Our target is a sequence annotated as valyl-tRNA synthetase from Betaproteobacteria, possibly just one domain of it. The site is a mostly helical surface with adjoining loops, including the end of the chain, and we approach it with a 76-residue minibinder.

Here is the target: MNRAFLLAVTLAVSAPDVMAQEVSEGVKRACRSTADQTARTIAYAKRAKLDPASQVRKVADSWLEGVQTHMLLSASRADHLSEGELAALGYSYCVERRPTNVR

And here is the starting binder: SEHEEAVKKIAKKWINIIKEIKQEEPDFSKEFFKNLAQHGINEIDIFSSQYGIPEARGEDTKELAEVYTKDDDADQ

The predicted pose of the binder on its target:
């Protein structure tokens, strides 16, 4: 009668480790720099009553441009995000979407 | 000046980022590294624009720009 409990236990074992073992220090620093600068620029634009998208300069690449675009979209949807919260979500997105192979 | 020192810091930060990624992922494309250098140049341009000097890339940013432009020549 207790076989349902065994199934639940096996799912809990595999989750914990192992996701970011290959994140290079250079990637983390690029993500930190891009997220912080983009968040700072968005916060500045809001204080200056400028369009944040006009103040964020993007490069036509899929990775860091994607981070900047994601942060601009997030800020437009959620006026309540602090600069630090916006930077944190940008950093997390950047690391999650990092290139893992040469193009 | 204070502006020149801040530009130097930004340029050095991105040069170090590029070097670190090249050490860890030397097989990433030339275009990838050129795009990283351009992000660094863009950060300098945003900072200089806010300071009222939109073209001030003095000699201190030359090393970063050389990383960017040297990759154009590697087709050889």
């Amino acid at each position: 009668m207790n076989r349902a409990f065994l199934l639940a236990v096996t799912l809990a074992v595999s989750a914990p480790d192992v996701m970011a073992q290959e994140v290079s220090e250079g990637v983390k620093r690029a993500c930190r720099s891009t997220a912080d600068q983009t968040a700072r620029t968005i916060a500045y634009a809001k204080r200056a009553k400028l369009d944040p998208a006009s103040q964020v300069r993007k490069v036509a690449d899929s990775w860091l441009e994607g981070v900047q675009t994601h942060m601009l979209l997030s800020a437009s949807r959620a006026d309540h995000l602090s600069e630090g919260e916006l930077a944190a979500l940008g950093y997390s997105y950047c690391v999650e979407r990092r290139p893992t192979n040469v193009r | 000046s204070e502006h020149e020192e801040a530009v130097k810091k930004i340029a050095k930060k991105w040069i170090n980022i590029i070097k670190e990624i090249k050490q860890e992922e030397p097989d990433f494309s030339k275009e990838f590294f050129k795009n990283l250098a351009q992000h660094g140049i863009n950060e300098i341009d945003i900072f200089s624009s806010q300071y009222g000097i939109p073209e001030a890339r003095g000699e201190d940013t030359k090393e970063l720009a050389e990383v960017y432009t040297k990759d154009d020549d590697a087709d050889q």

All the structures and binding outcomes here are computed rather than measured. Every swap is in the binder, and each mutant is compared with the parent sequence, meaning the best design so far.

When introduced together into this binder, Ile21 to Val and Asn42 to Arg are predicted to impair binding severely. Ile21, in helix 1, rests on target Gly26 and Val27, while Asn42, in helix 2, lies against target Arg57. The mutant has no reliable pose. Valine may fall short, or the two arginines may repel, but we cannot separate these effects.

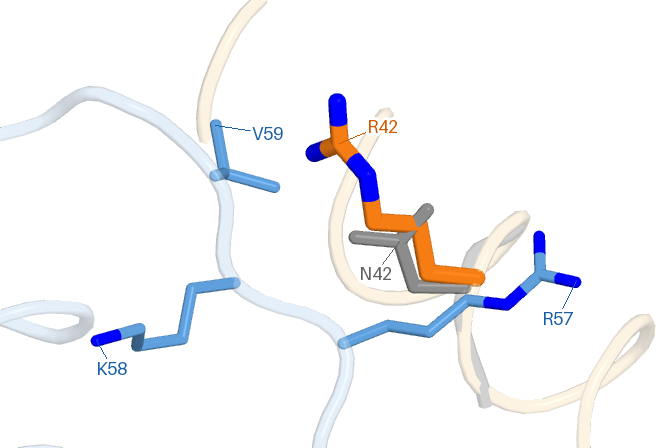
Asn42 to Arg, overlaid near target Arg57, Lys58 and Val59, with the old side chain gray, the new one orange and target residues blue. Only one of the repeated predictions is pictured each time, with dashes for its possible hydrogen bonds; some don't hold up in repeat predictions, and the text doesn't count them.

The computed binding call for Ile17 to Leu is a large loss. This helix 1 isoleucine sits against target Arg29 and Ala30, and with leucine the model cannot place the binder with confidence. The two are equally large and similarly greasy, so the branching of the side chain probably matters.

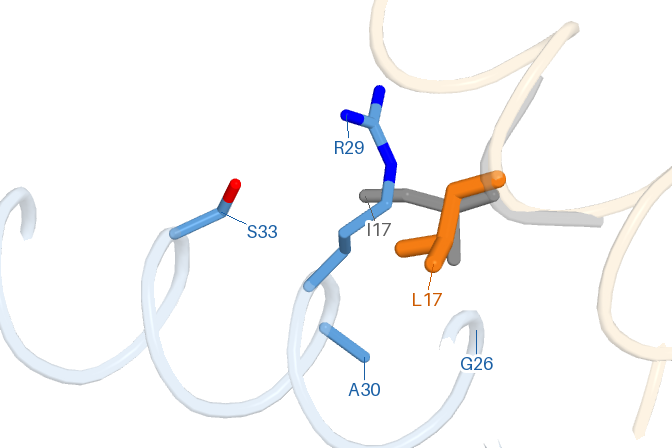
Ile17 to Leu, overlaid near target Gly26, Arg29, Ala30 and Ser33.

With Phe28 to Asn and Ser29 to Met, the complex is predicted to hold about as before. Both lie in the loop after helix 1. Phe28 leans on target Pro99 and Val102, whereas asparagine finds no lasting partner, and residue 29 only grazes the target either way. Elsewhere, binder Leu36 gains target Leu64 and binder Glu24 loses target Ser24. The ring seems dispensable, but we keep the parent sequence.

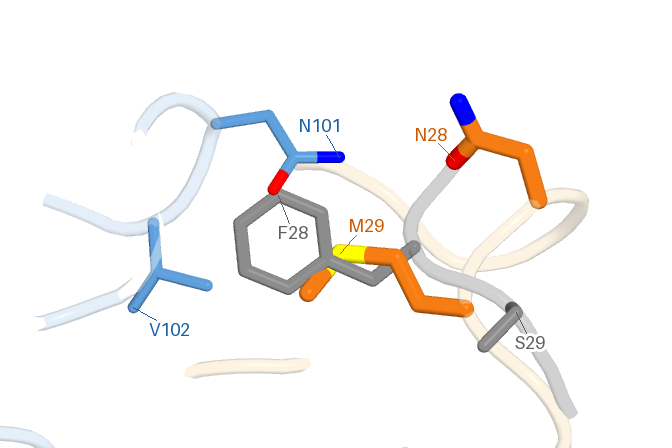
Phe28 to Asn and Ser29 to Met, overlaid near target Asn101 and Val102.

The thing to know about Phe28 to Leu is that it strengthens the predicted interaction. Leucine keeps target Pro99 and lets go of Val102, and binder Leu36 again reaches target Leu64. A smaller hydrophobic group may let the binder settle while preserving a contact that asparagine could not. This mutant becomes the parent sequence.

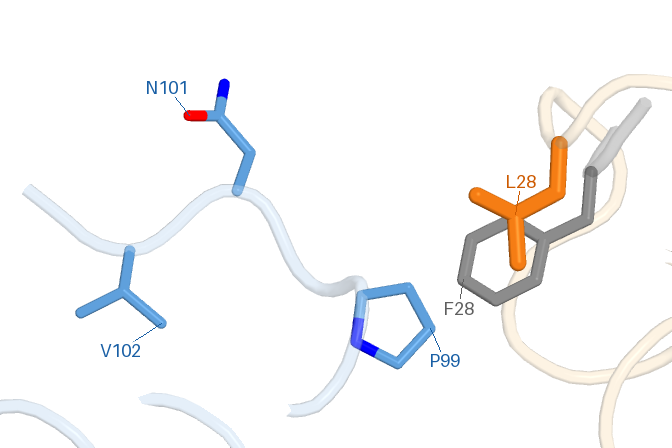
Phe28 to Leu, beside target Pro99, Asn101 and Val102.

Introducing Ile21 to Asn with Asn35 to Leu is expected to impair binding badly. Ile21 covers target Gly26 and Val27, and Asn35, in helix 2, meets target Val59 and Ser62. No convincing pose remains. A polar amide would suit Ile21's nonpolar patch poorly, though the leucine could also be responsible.

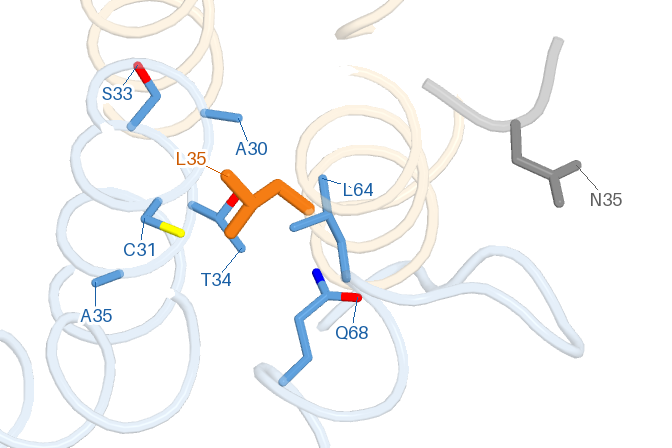
Asn35 to Leu, overlaid near target Ala30, Thr34 and Leu64.

For Trp14 to Ile, the predicted call is a heavy loss. From helix 1, the tryptophan spans target Ala30, Ser33 and Leu64, and the mutant has no dependable pose. Isoleucine is hydrophobic too, but presumably cannot cover what the broad, flat ring does.

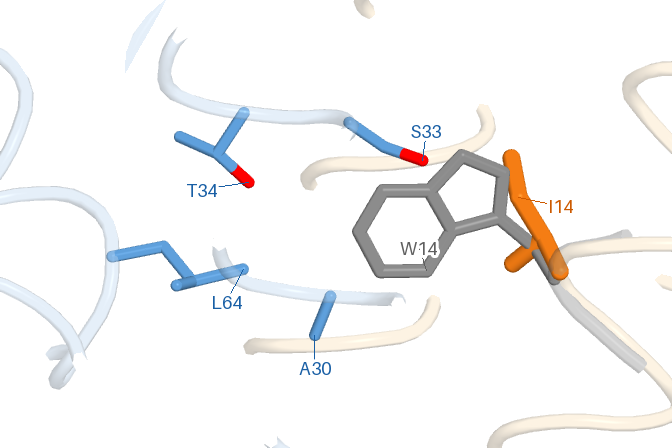
Trp14 to Ile, overlaid near target Ala30, Ser33, Thr34 and Leu64.

Owing to Phe32 to Asp and His39 to Phe, both in helix 2, the modelled complex weakens sharply. Phe32 lies on target Trp63 and Pro99, and aspartate holds neither. His39 hydrogen-bonds to target Thr34 and touches Leu64 and Gln68; phenylalanine reaches all of these, plus Val59, but cannot make that bond. Binder Glu20, Ile21 and Leu36 also lose contacts, although Gln50 gains one. Either swap could account for the decline.

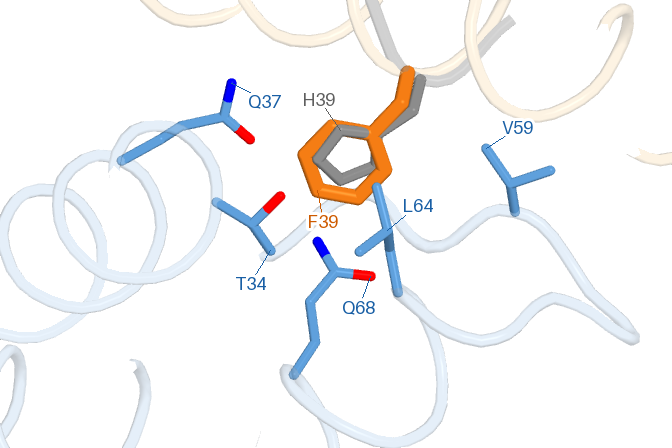
His39 to Phe, among target Thr34, Gln37, Val59, Leu64 and Gln68.

What to know about Glu24 to Val with Gln50 to Leu is that the pair greatly weakens the predicted interaction. Glu24, in helix 1, touches target Ser24, and Gln50, in helix 2, just brushes target Tyr44. Both polar residues turn greasy and the pose becomes uncertain. Such modest contacts do not explain so large a drop.

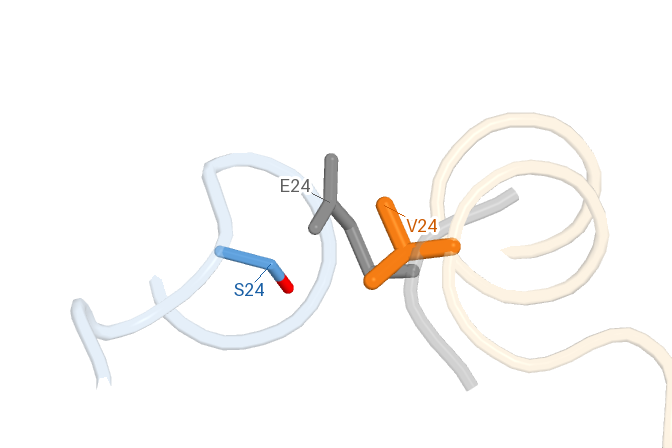
Glu24 to Val, overlaid near target Ser24.

When Phe32 to Trp and Asn42 to Tyr go into the binder, predicted binding is strongly impaired. Phe32 normally fits against target Trp63 and Pro99, and Asn42 against target Arg57. Both replacements are bulkier, and no trustworthy pose emerges. Crowding at either position is a reasonable guess.

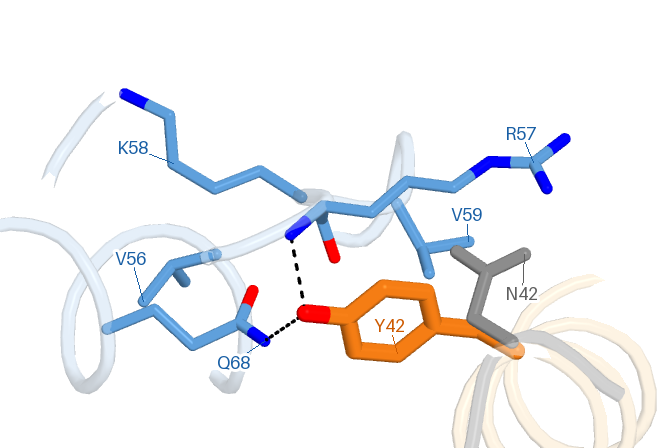
Asn42 to Tyr, near target Val56, Arg57, Lys58 and Val59.

The computed call for Glu24 to Lys with Ile46 to Tyr is a major loss. One swap reverses a charge beside target Ser24. The other puts a large ring in helix 2, where isoleucine lies along target Arg57. The binder no longer docks convincingly, perhaps because this arginine-rich surface disfavors lysine, or because tyrosine does not fit.

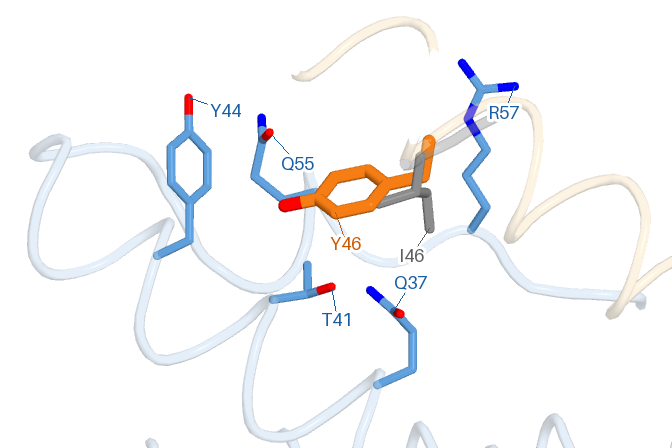
Ile46 to Tyr, overlaid near target Thr41, Tyr44 and Arg57.

Owing to Leu36 to Asp, the complex is predicted to weaken drastically. In the parent sequence, this helix 2 leucine nestles against target Trp63 and Leu64; with aspartate there is no settled pose. Burying a charge against those hydrophobic side chains is probably costly.

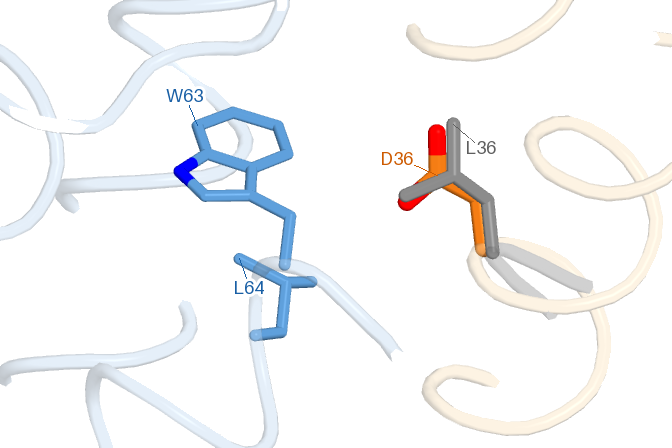
Leu36 to Asp, overlaid near target Trp63 and Leu64.

The point about Leu36 to Met is that it greatly weakens the modelled interaction. Methionine loses target Trp63 and only skims target Ala30 and Leu64. Taken with the aspartate result, this suggests that the patch needs leucine's compact, branched shape as well as its hydrophobicity.

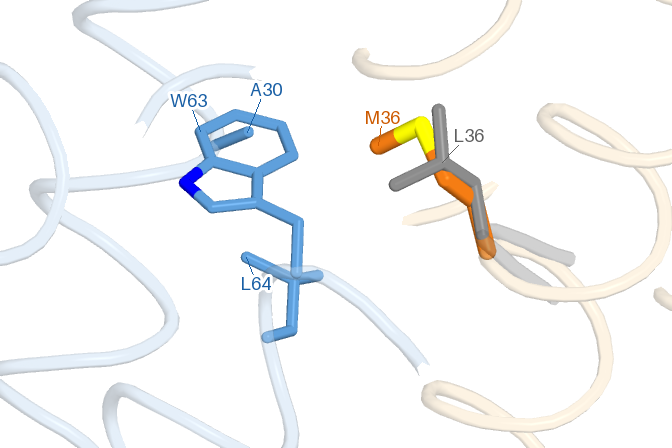
Leu36 to Met, near target Ala30, Trp63 and Leu64.

Introduced together, Glu25 to Asn and Glu43 to Gln improve predicted binding. Glu25, in the loop after helix 1, hardly reaches target Thr100, whereas asparagine settles against target Val102 and Arg103 and hydrogen-bonds to the Arg103 backbone. Residue 43, in helix 2, touches target Gln37 either way.

Around them, binder Phe32 gains target Val102 and binder His39 gains a hydrogen bond to target Glu65, while binder Leu28, Asn35 and Asn42 give up contacts. A firmer grip on the target's tail is a plausible reason for the gain, though neither swap is tested alone. Both enter the parent sequence.

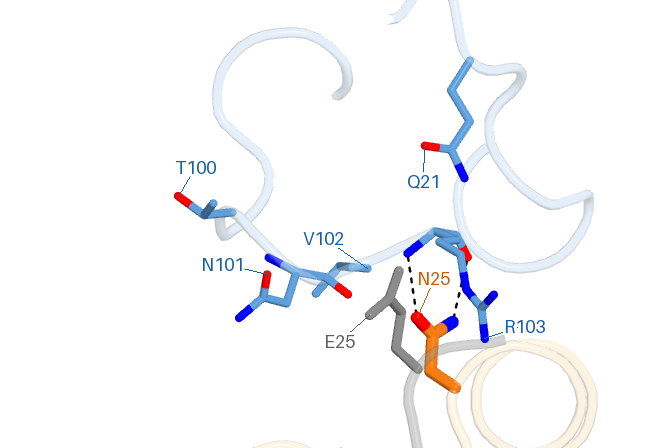
Glu25 to Asn, beside target Thr100, Asn101, Val102 and Arg103.

The predicted call for Gly52 to Lys with Tyr68 to Phe is a gain. Residue 52, in helix 2, has no lasting target contact before or after. Tyr68, in helix 3, has none either, but phenylalanine meets target Gln37, and the pose shifts, with binder Val67 now against target Arg40. Dropping the hydroxyl may let helix 3 approach, or lysine may steady helix 2 better than glycine. We carry both forward.

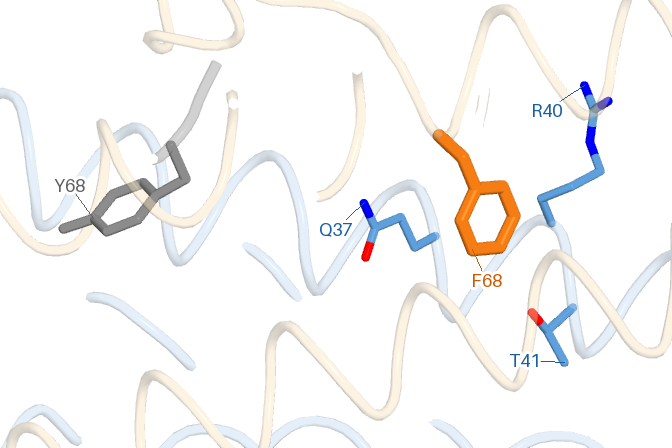
Tyr68 to Phe, overlaid near target Gln37, Arg40 and Thr41.

With Trp14 to Arg, the computed complex weakens severely. The ring's contacts with target Ala30, Ser33 and Leu64 give way to an uncertain pose. Arginine is long, but flexible and charged. As with isoleucine, the likely problem is the missing aromatic surface.

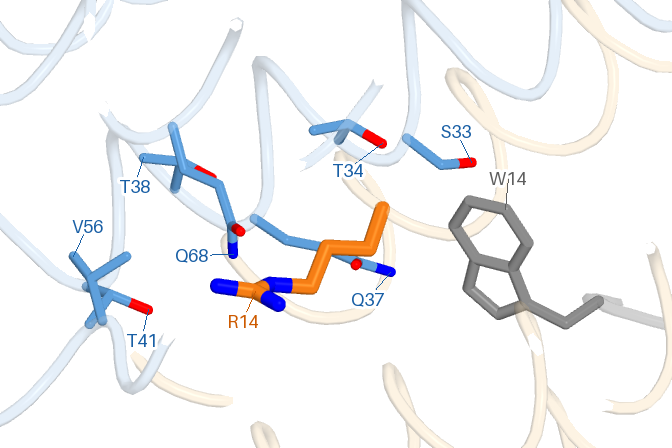
Trp14 to Arg, overlaid near target Ser33, Thr34 and Gln37.

The thing to know about Ile17 to Arg with Glu20 to Gln is that the predicted interaction becomes far weaker. Ile17 rests on target Arg29 and Ala30, while Glu20, a turn along helix 1, touches target Gly26 and forms a salt bridge with Arg29. The mutant cannot be placed reliably. It removes a negative charge and adds a positive one beside that arginine, and either could hurt.

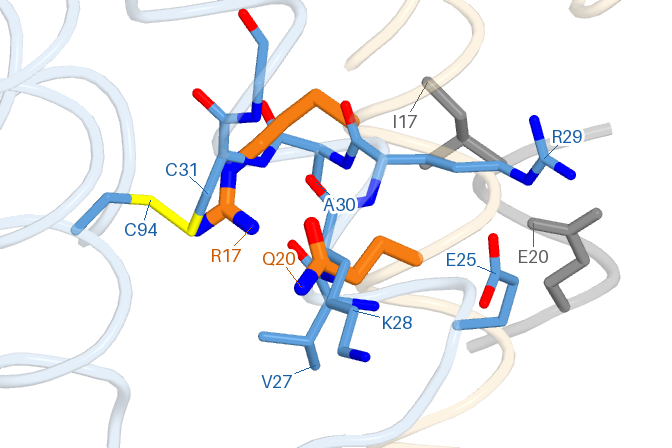
Ile17 to Arg and Glu20 to Gln, overlaid near target Lys28, Arg29 and Ala30.

When introduced into this binder, Ile53 to Gln and Asp75 to Asn have essentially no predicted effect on binding. Loop residue 53 only brushes target Tyr44 in either form. Asp75, in the binder's tail, has a salt bridge to target Arg32 that asparagine loses. Binder Glu63 now pairs with target Arg40, and binder Asp73 touches target Arg29, which may compensate. The parent sequence stays.

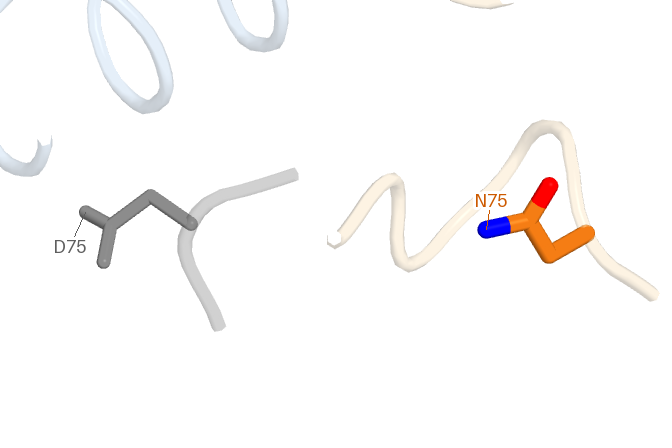
Asp75 to Asn, overlaid, with no target residue close enough to draw.

The computed call for Gln50 to Met with Asp75 to Glu is no real change. Gln50 by now hydrogen-bonds to target Thr41 and lies on Tyr44; methionine touches both without the bond. Glutamate keeps the charge at 75 yet loses target Arg32. Neither polar link appears essential, and again we keep the parent sequence.

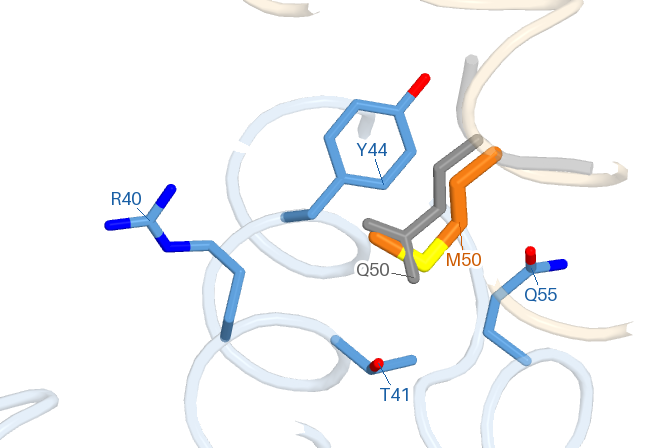
Gln50 to Met, beside target Arg40, Thr41, Tyr44 and Gln55.

Owing to Glu20 to Gln and Asn25 to Glu, the complex is predicted to weaken greatly. Glutamine cannot form Glu20's salt bridge with target Arg29, and glutamate replaces the asparagine that holds target Val102 and Arg103. No clear pose survives. Earlier designs dock with Glu25, and both mutants carrying Gln20 fare badly, so suspicion falls on the salt bridge, although that swap never appears alone.

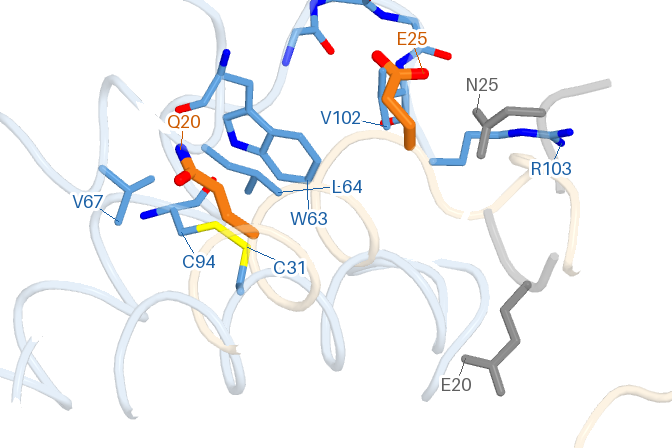
Asn25 to Glu and Glu20 to Gln, overlaid near target Pro99, Val102 and Arg103.

The best design, then, carries Glu25 to Asn, Phe28 to Leu, Glu43 to Gln, Gly52 to Lys and Tyr68 to Phe. It is predicted to bind far better than the start, with a confidently modelled interface.

Here is its sequence: SEHEEAVKKIAKKWINIIKEIKQENPDLSKEFFKNLAQHGINQIDIFSSQYKIPEARGEDTKELAEVFTKDDDADQ

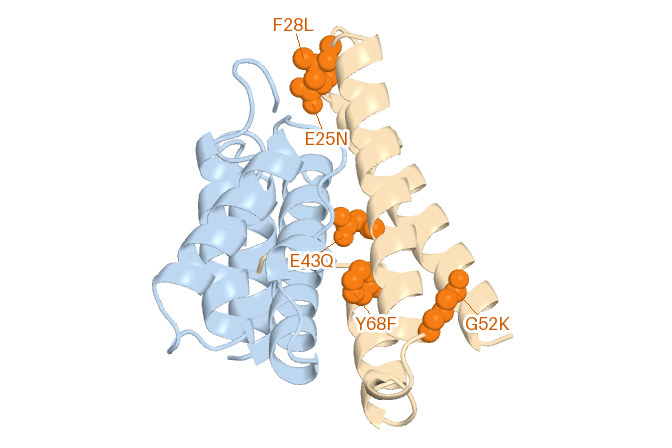
The final complex, with the target pale blue, the binder pale orange and the changed side chains as orange spheres.

So what does this target want? The predictions favor closely fitted hydrophobic side chains in the binder: tryptophan at 14 over target Ala30, Ser33 and Leu64, isoleucine at 17 against target Arg29 and Ala30, and leucine at 36 on target Leu64. In the neighboring loop, they prefer leucine to phenylalanine at 28.

On evidence from paired swaps, they also favor binder Ile21 on target Gly26, Phe32 on target Trp63 and Pro99, and Ile46 along target Arg57. The favored polar partners are Glu20 for target Arg29, Glu24 beside target Ser24, Asn25 for the target's tail, His39 for target Thr34 and Glu65, and a small amide at 42. Binder Gln43 and Phe68 both meet target Gln37, and positions 29, 53 and 75 look forgiving.

The predictions argue against charges in the hydrophobic core and, more tentatively, against extra bulk along helix 2 or positive residues facing the target's arginines. They also warn against trusting conservative swaps, since even leucine at 17 or methionine at 36 carries a large computed cost.